Student: A histidine in a loop between helices sits in the middle of this site on the Imm48 family immunity protein from Acinetobacter.

The target sequence is: MTWQIEQNWDAGYDNIALLQSLISRKKLLLFKTTSKLFSEETVVEEHRILISKFTHQLFLSIGKPFEKTTELERQILASFSFGAIHAQCFLNQLPALEIHKLAIFSLTAEFKYTPQQAKDFVEHLIQVASDKELHPTTHAIIHRGIDGHRQFINSDYVNLSNNINGILTLICP

The starting nanobody is: QLQLVESGGGLVQAGGSMRLSCAASRNVLFYTLGWHRQAPGKQRELVAKIQDTTINYADSVKGRFTISRDNTKNTVYLQMNSLKVEDTAVYYCAAYYLPNRQWYWGQGTQVTVSS

Computed backbone of the complex, before any changes:
Amino acid sequence: MTWQIEQNWDAGYDNIALLQSLISRKKLLLFKTTSKLFSEETVVEEHRILISKFTHQLFLSIGKPFEKTTELERQILASFSFGAIHAQCFLNQLPALEIHKLAIFSLTAEFKYTPQQAKDFVEHLIQVASDKELHPTTHAIIHRGIDGHRQFINSDYVNLSNNINGILTLICP
Amino acid sequence: QLQLVESGGGLVQAGGSMRLSCAASRNVLFYTLGWHRQAPGKQRELVAKIQDTTINYADSVKGRFTISRDNTKNTVYLQMNSLKVEDTAVYYCAAYYLPNRQWYWGQGTQVTVSS
């Protein structure tokens, strides 16, 4: 990844090298701006697809579909997924704004939050991620979701299942 | 919208005990839950609150009152021991939703401590 695909830079958060556009070399000069915009949409879509696959694997791991979950279970899964999104963005050196965008996508598309509910919840999760004392239980869930992402990308579905079900058993007996 | 319904108030002799309950209409993991009270002619004051694992009490009730919750029943409790006449008040269940900073209040339950 040698292109400047990433647009919302925070110092130290630029990981273009992990994501590649499939665009041909021969399109370089005239396509650079168009190609960059197209590559950015492709990169965002790829990350949205990965988040959707992760979420699908979570529902498989807990042995029930979304419509059979309780509100508490969904809030736990959403917080866990936020940790996974943070890990995904960190590994791909995406800027902090992309964490926010992908978390909004996850909550609205996968967990059926309204746009305002998603905005409020994501802002709260960001605060908790940096301040354990604000909500230690949710902070722990977010950190388990960081581990969950590693388990997912390594296809370690046994440990992913033990990870999320351990949390649910503890909080939702 | 979150609804809060208090129960358990009434008349009790000084030195006695009473437990208040507050049932929430939905899961309360992301809420700060608490009890406030208002004695006649006084301002409403915080009695106890619980936010996740952190509990705080007003100085006037420390060691006598205990706040707890049951997440499976979406219920918060206030165990009041060694009651004093000055504990006489209307007790309100309160919830503060952390993500949007909104307050929700119950209708209140009367606690009367007779000497």

How do they meet?

Tutor: Every structure and binding effect here is inferred by computation, not observed in an experiment. Numbering runs sequentially along each chain, with no antibody scheme. Your histidine is His135. The binder's CDR1 loop lies against it and against target Leu72, Gln75 and Phe121. CDR2 meets the target from Leu134 to Thr137, while CDR3 covers the helix bearing Asp120, Phe121 and His124.

Student: What happens with L29W and F30M together in CDR1?

Tutor: Predicted affinity is lower, so the start remains the working design. Binder Leu29 rests against target Leu72 and His135, and binder Phe30 against Gln75, Phe121, His124 and Thr138. The variant cannot be placed reliably, and neither substitution can be blamed alone.

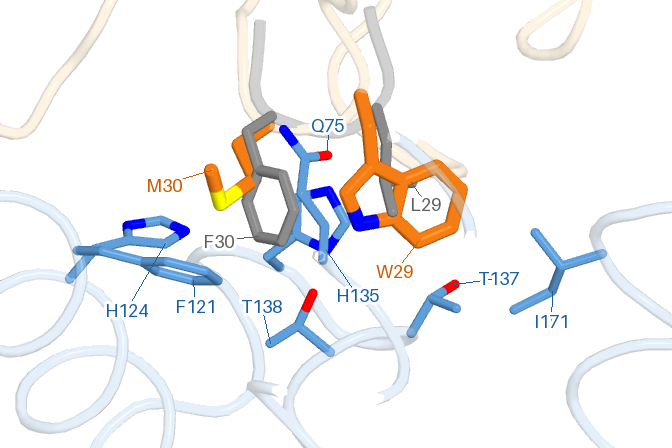
L29W and F30M, with old side chains gray, new ones orange and target residues, including Phe121 and His135, blue. Each close-up shows one of several predicted models, with close polar atoms joined by dashes; the text counts only contacts that most of the models share.

Student: And R101K, in CDR3?

Tutor: This gives higher predicted affinity and becomes the working design. Both side chains are positively charged, and neither keeps a steady contact with the target, so the contacts do not explain the gain.

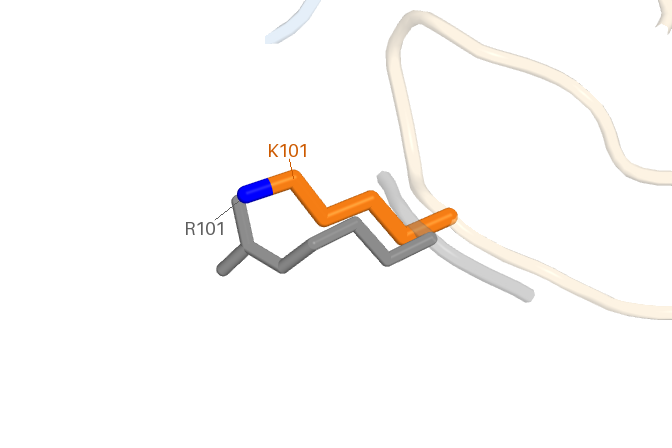
R101K, with no target residue near enough to draw.

Student: What about the same exchange in CDR1, R26K?

Tutor: Predicted affinity is much lower, and Arg26 stays. That binder arginine forms a salt bridge with target Glu71. Lysine keeps the charge, yet this design has no dependable binding geometry, leaving the cause unclear.

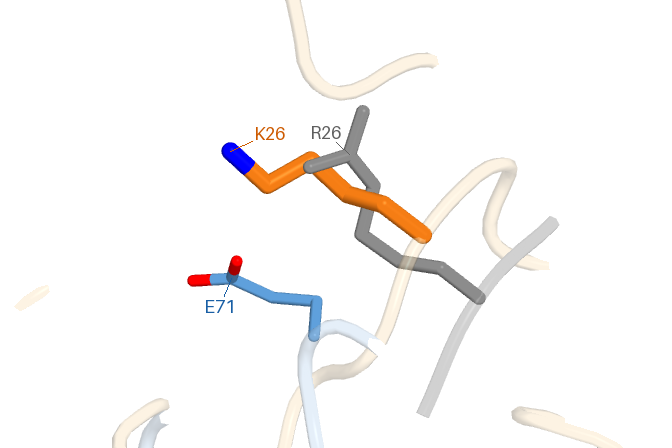
R26K beside target Glu71.

Student: How does L98P in CDR3 fare?

Tutor: It has far lower predicted affinity and is dropped. Binder Leu98 leans on target His124, whereas the variant's placement is uncertain. Proline restricts the backbone and might alter the loop in this particular sequence.

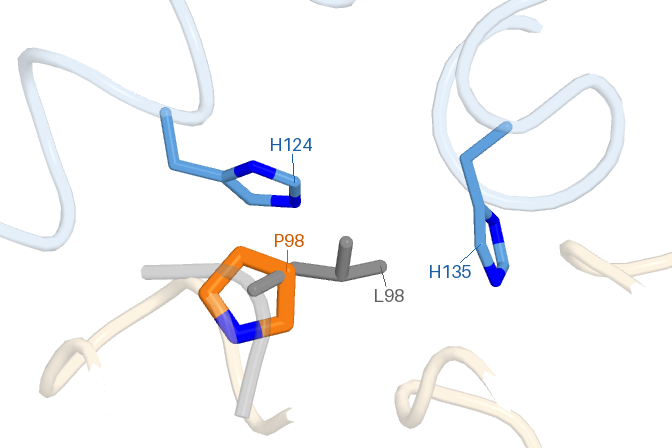
L98P near target His124 and His135.

Student: Suppose L29F in CDR1 is paired with T54V in CDR2.

Tutor: Predicted affinity is higher, and both enter the working design. Binder Phe29 keeps leucine's contacts with target Leu72 and His135, including the backbone hydrogen bond to His135, and also reaches Thr137 and Ile171. Binder Val54 meets target Pro136, where threonine has no lasting contact. Broader nonpolar packing plausibly helps, though this design cannot divide the credit.

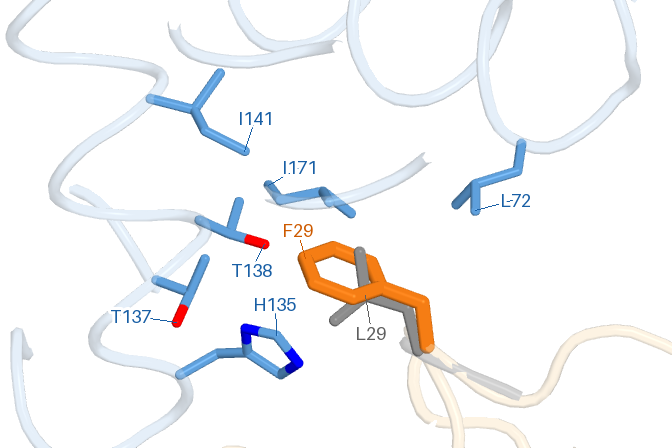
L29F among target Leu72, His135, Thr137 and Ile171.

Student: What does L33M in CDR1 do?

Tutor: It raises predicted affinity and is carried forward. Neither leucine nor methionine here consistently touches the target. Elsewhere, binder Phe29 gains target Ile76 and binder Phe30 loses target Thr138, so an indirect adjustment of the loop is possible.

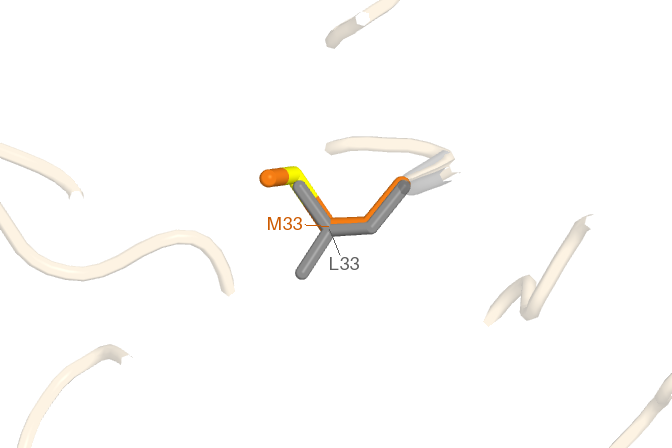
L33M, with no target residue within drawing distance.

Student: And P99L in CDR3?

Tutor: Much lower predicted affinity follows, so Pro99 stays. This binder proline nestles against target Asp120, Phe121 and His124, while the leucine design finds no convincing placement. The compact ring may both fit the helix surface and hold CDR3 in shape.

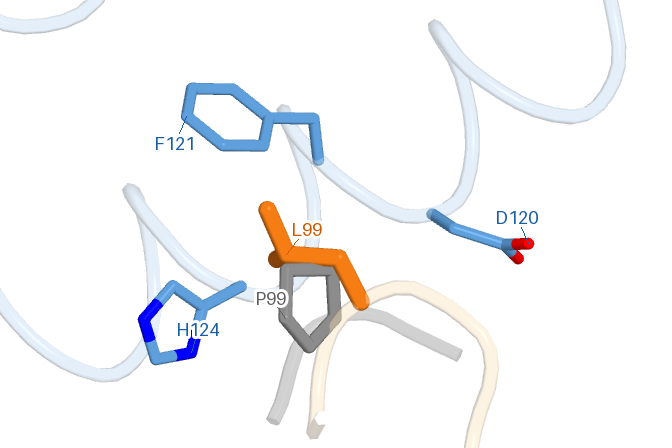
P99L laid onto the earlier design's pose, beside target Asp120, Phe121 and His124.

Student: What about F30E in CDR1 with L98H in CDR3?

Tutor: Predicted affinity is far lower, and neither is kept. In the working design, Phe30 touches target Leu72, Gln75, Ile76 and Phe121. Glutamate instead lies against Phe121, His124, His135 and Thr138, hydrogen bonding to His124 and Thr138. Binder residue 98 moves from target His124 to Leu134, and binder Tyr97 loses its hydrogen bond to target Gln75. Burying a charge may cost more than the new bonds repay, but the substitutions are not separated.

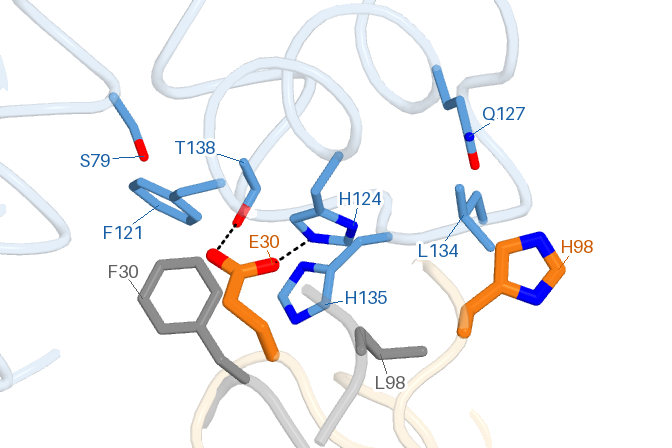
F30E and L98H with target Phe121, His124, Leu134 and Thr138.

Student: How about N27L in CDR1 plus V54M in CDR2?

Tutor: The pair makes predicted affinity much lower and is discarded. Binder Asn27 sits against target Leu72, and binder Val54 against target Pro136. Larger nonpolar side chains might seem to suit those partners, but there is no trustworthy arrangement to show which substitution causes trouble.

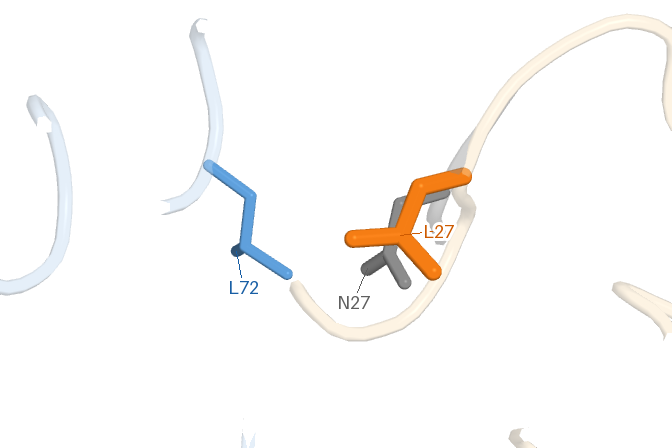
N27L superimposed on the earlier design's pose, next to target Leu72.

Student: What if N27V in CDR1 comes with Y97R and P99L in CDR3?

Tutor: Again predicted affinity is far lower, and the working design stands. The substitutions replace the binder residues touching target Leu72, hydrogen bonding to Gln75 and covering the Phe121 helix, and the new contacts cannot be assigned. P99L is damaging alone and could suffice, so little follows about the others.

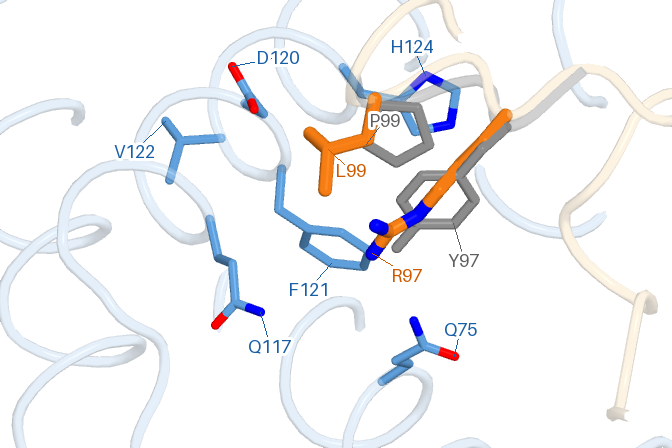
P99L and Y97R laid onto the earlier design's pose, with target Gln75, Asp120, Phe121 and His124.

Student: And F30N alone, in CDR1?

Tutor: Predicted affinity is about the same, and Phe30 is retained. Asparagine gives up the ring's packing but hydrogen bonds to target Gln75, while binder Phe29 loses target Ile76. The polar bond may compensate, which suggests that this position does not require an aromatic ring.

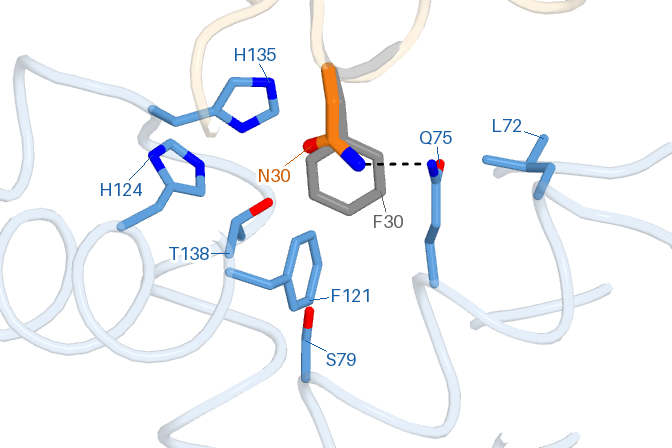
F30N near target Leu72, Gln75 and Phe121.

Student: What does the reversal V54T in CDR2 show?

Tutor: There is essentially no change in predicted affinity, so the working design keeps Val54. Threonine leaves target Pro136 and only grazes Glu133, while binder Asp52 gains a hydrogen bond to target His135. This points to L29F as the likelier source of the earlier paired gain.

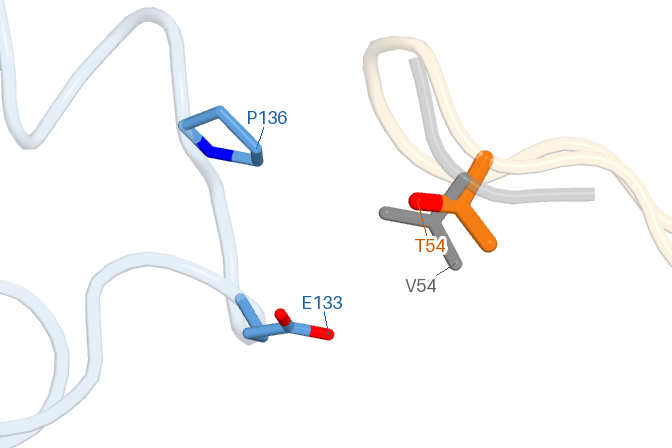
V54T with target Glu133 and Pro136.

Student: How does Q51V in CDR2 combine with L98P in CDR3?

Tutor: Predicted affinity stays roughly level, and neither is adopted. Binder Gln51 hydrogen bonds to the backbone of target Leu134, whereas valine merely brushes Leu134 and His135. Binder Pro98 keeps leucine's contact with target His124. Since L98P alone is so costly in an earlier background, its effect seems to depend on the surrounding sequence, in a way the contacts do not explain.

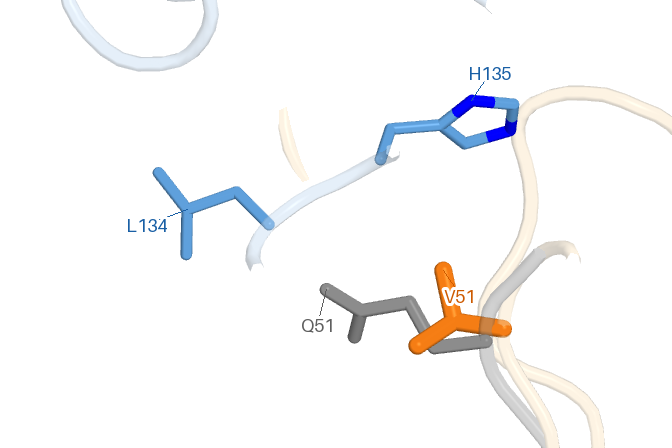
Q51V beside target Leu134 and His135.

Student: What about T53Y in CDR2?

Tutor: That design has much lower predicted affinity and is set aside. Binder Thr53 skims target Pro136 and Thr137, while tyrosine presses against Pro136 and Thr2. Binder Phe30 gains target Thr138, but binder Phe29 and Asn100 lose target Ile76 and Asp120, respectively. The bulky ring may shift how the other loops sit.

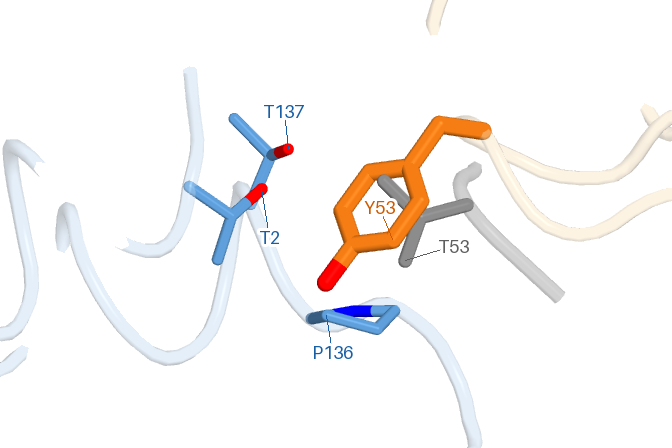
T53Y with target Thr2, Pro136 and Thr137.

Student: And V28I in CDR1?

Tutor: It leaves predicted affinity about where it is, and Val28 stays. Neither side chain engages the target steadily, which fits an extra carbon making little difference.

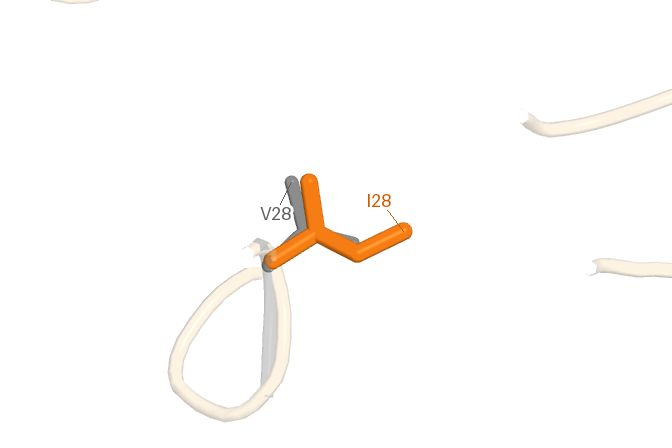
V28I, with no target residue close enough to show.

Student: What happens with D52T in CDR2?

Tutor: Predicted affinity falls far lower, so Asp52 remains. This binder aspartate lies along target His135, Pro136 and Thr137, hydrogen bonding to both the backbone and side chain of Thr137. The variant has no reliable docking position. A branched, neutral threonine probably cannot reproduce the carboxylate's bonding geometry.

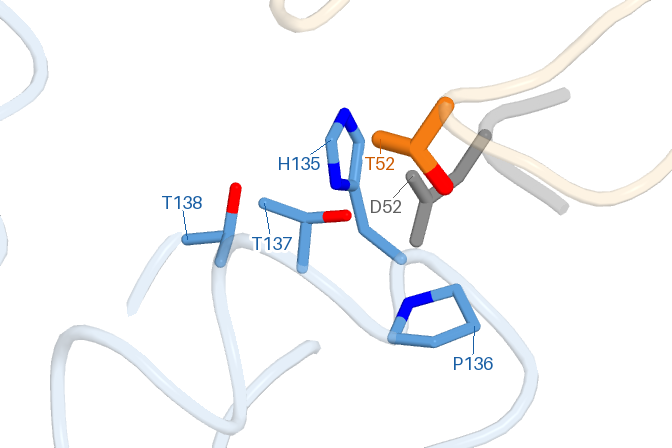
D52T near target His135, Pro136, Thr137 and Thr138.

Student: Suppose R26K and F30L in CDR1 are combined with V54T in CDR2.

Tutor: Predicted affinity is higher, making this the working design. Binder Lys26 keeps the salt bridge to target Glu71 and also rests against it, and binder Asn27 gains a hydrogen bond to that glutamate. Binder Leu30 retains target Gln75 and Phe121 but not Leu72 or Ile76, and the binder's framework Thr72 meets target Pro173. On the target, Pro136 loses binder residue 54, Ile76 and Ile171 lose Phe29, and Gln75 loses its bond with Tyr97.

Individually, in earlier designs, R26K is very costly and V54T neutral. The smaller leucine may let CDR1 settle toward Glu71, but F30L is not isolated, so the gain belongs to the combination.

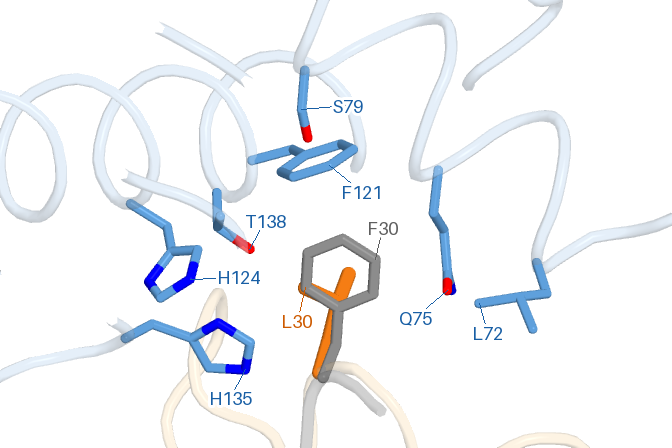
F30L among target Leu72, Gln75, Phe121 and His124.

Student: And F29N in CDR1?

Tutor: The result is much lower predicted affinity, and Phe29 stays. That binder ring lies against target Leu72, His135 and Thr137, while the asparagine design cannot be positioned with confidence. A small polar amide probably cannot replace so much nonpolar surface.

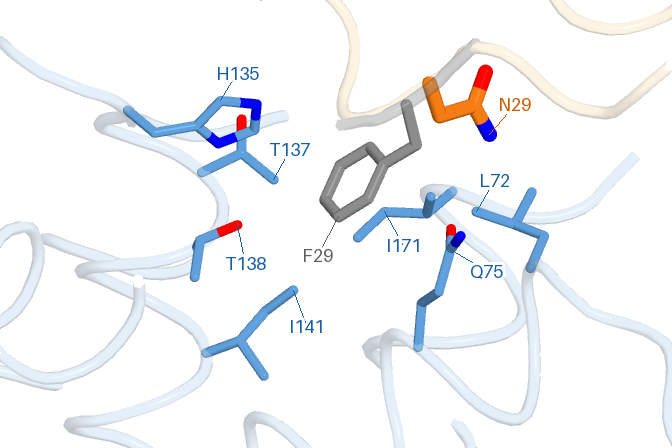
F29N overlaid on the earlier design's pose, with target Leu72, His135, Thr137 and Ile171.

Student: Which design is best overall?

Tutor: The one carrying R26K, L29F, F30L, L33M and R101K, with position 54 back at threonine. Its predicted affinity is far higher than the start's, and its interface is modelled with confidence.

Its sequence is: QLQLVESGGGLVQAGGSMRLSCAASKNVFLYTMGWHRQAPGKQRELVAKIQDTTINYADSVKGRFTISRDNTKNTVYLQMNSLKVEDTAVYYCAAYYLPNKQWYWGQGTQVTVSS

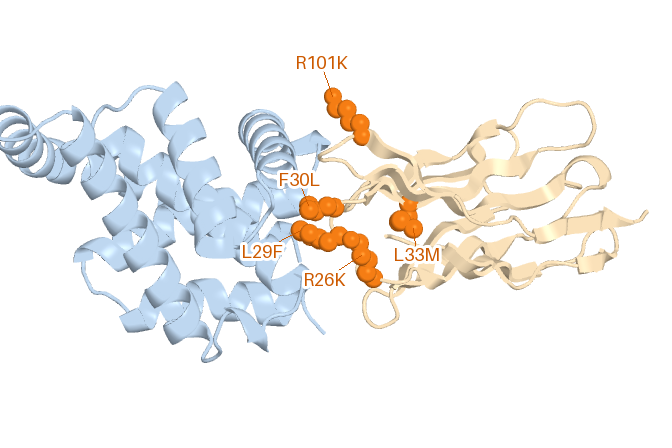
The whole final complex, with the target pale blue, the binder pale orange and side chains that differ from the start as orange spheres.

Student: So what does this target want from a binder?

Tutor: The predictions favor phenylalanine at binder position 29, against target Leu72 and His135; aspartate at 52, hydrogen bonding to target Thr137; and proline at 99, against the target's Phe121 helix. At binder position 30 they favor an uncharged side chain facing target Gln75 and Phe121, with leucine in the best combination. A positive charge at binder position 26 and asparagine at 27 serve target Glu71, although lysine's merit depends on context. Binder Gln51 and Leu98 add contacts with target Leu134 and His124, and binder Met33 and Lys101 are favored without steady contact. Binder positions 28 and 54 tolerate the small exchanges tried.

The predictions disfavor, in the binder, asparagine at 29, threonine at 52, tyrosine at 53 and leucine at 99. Proline at 98 is risky. Tryptophan at 29, glutamate at 30 and nonpolar residues at 27 are suspect, but appear only alongside other substitutions.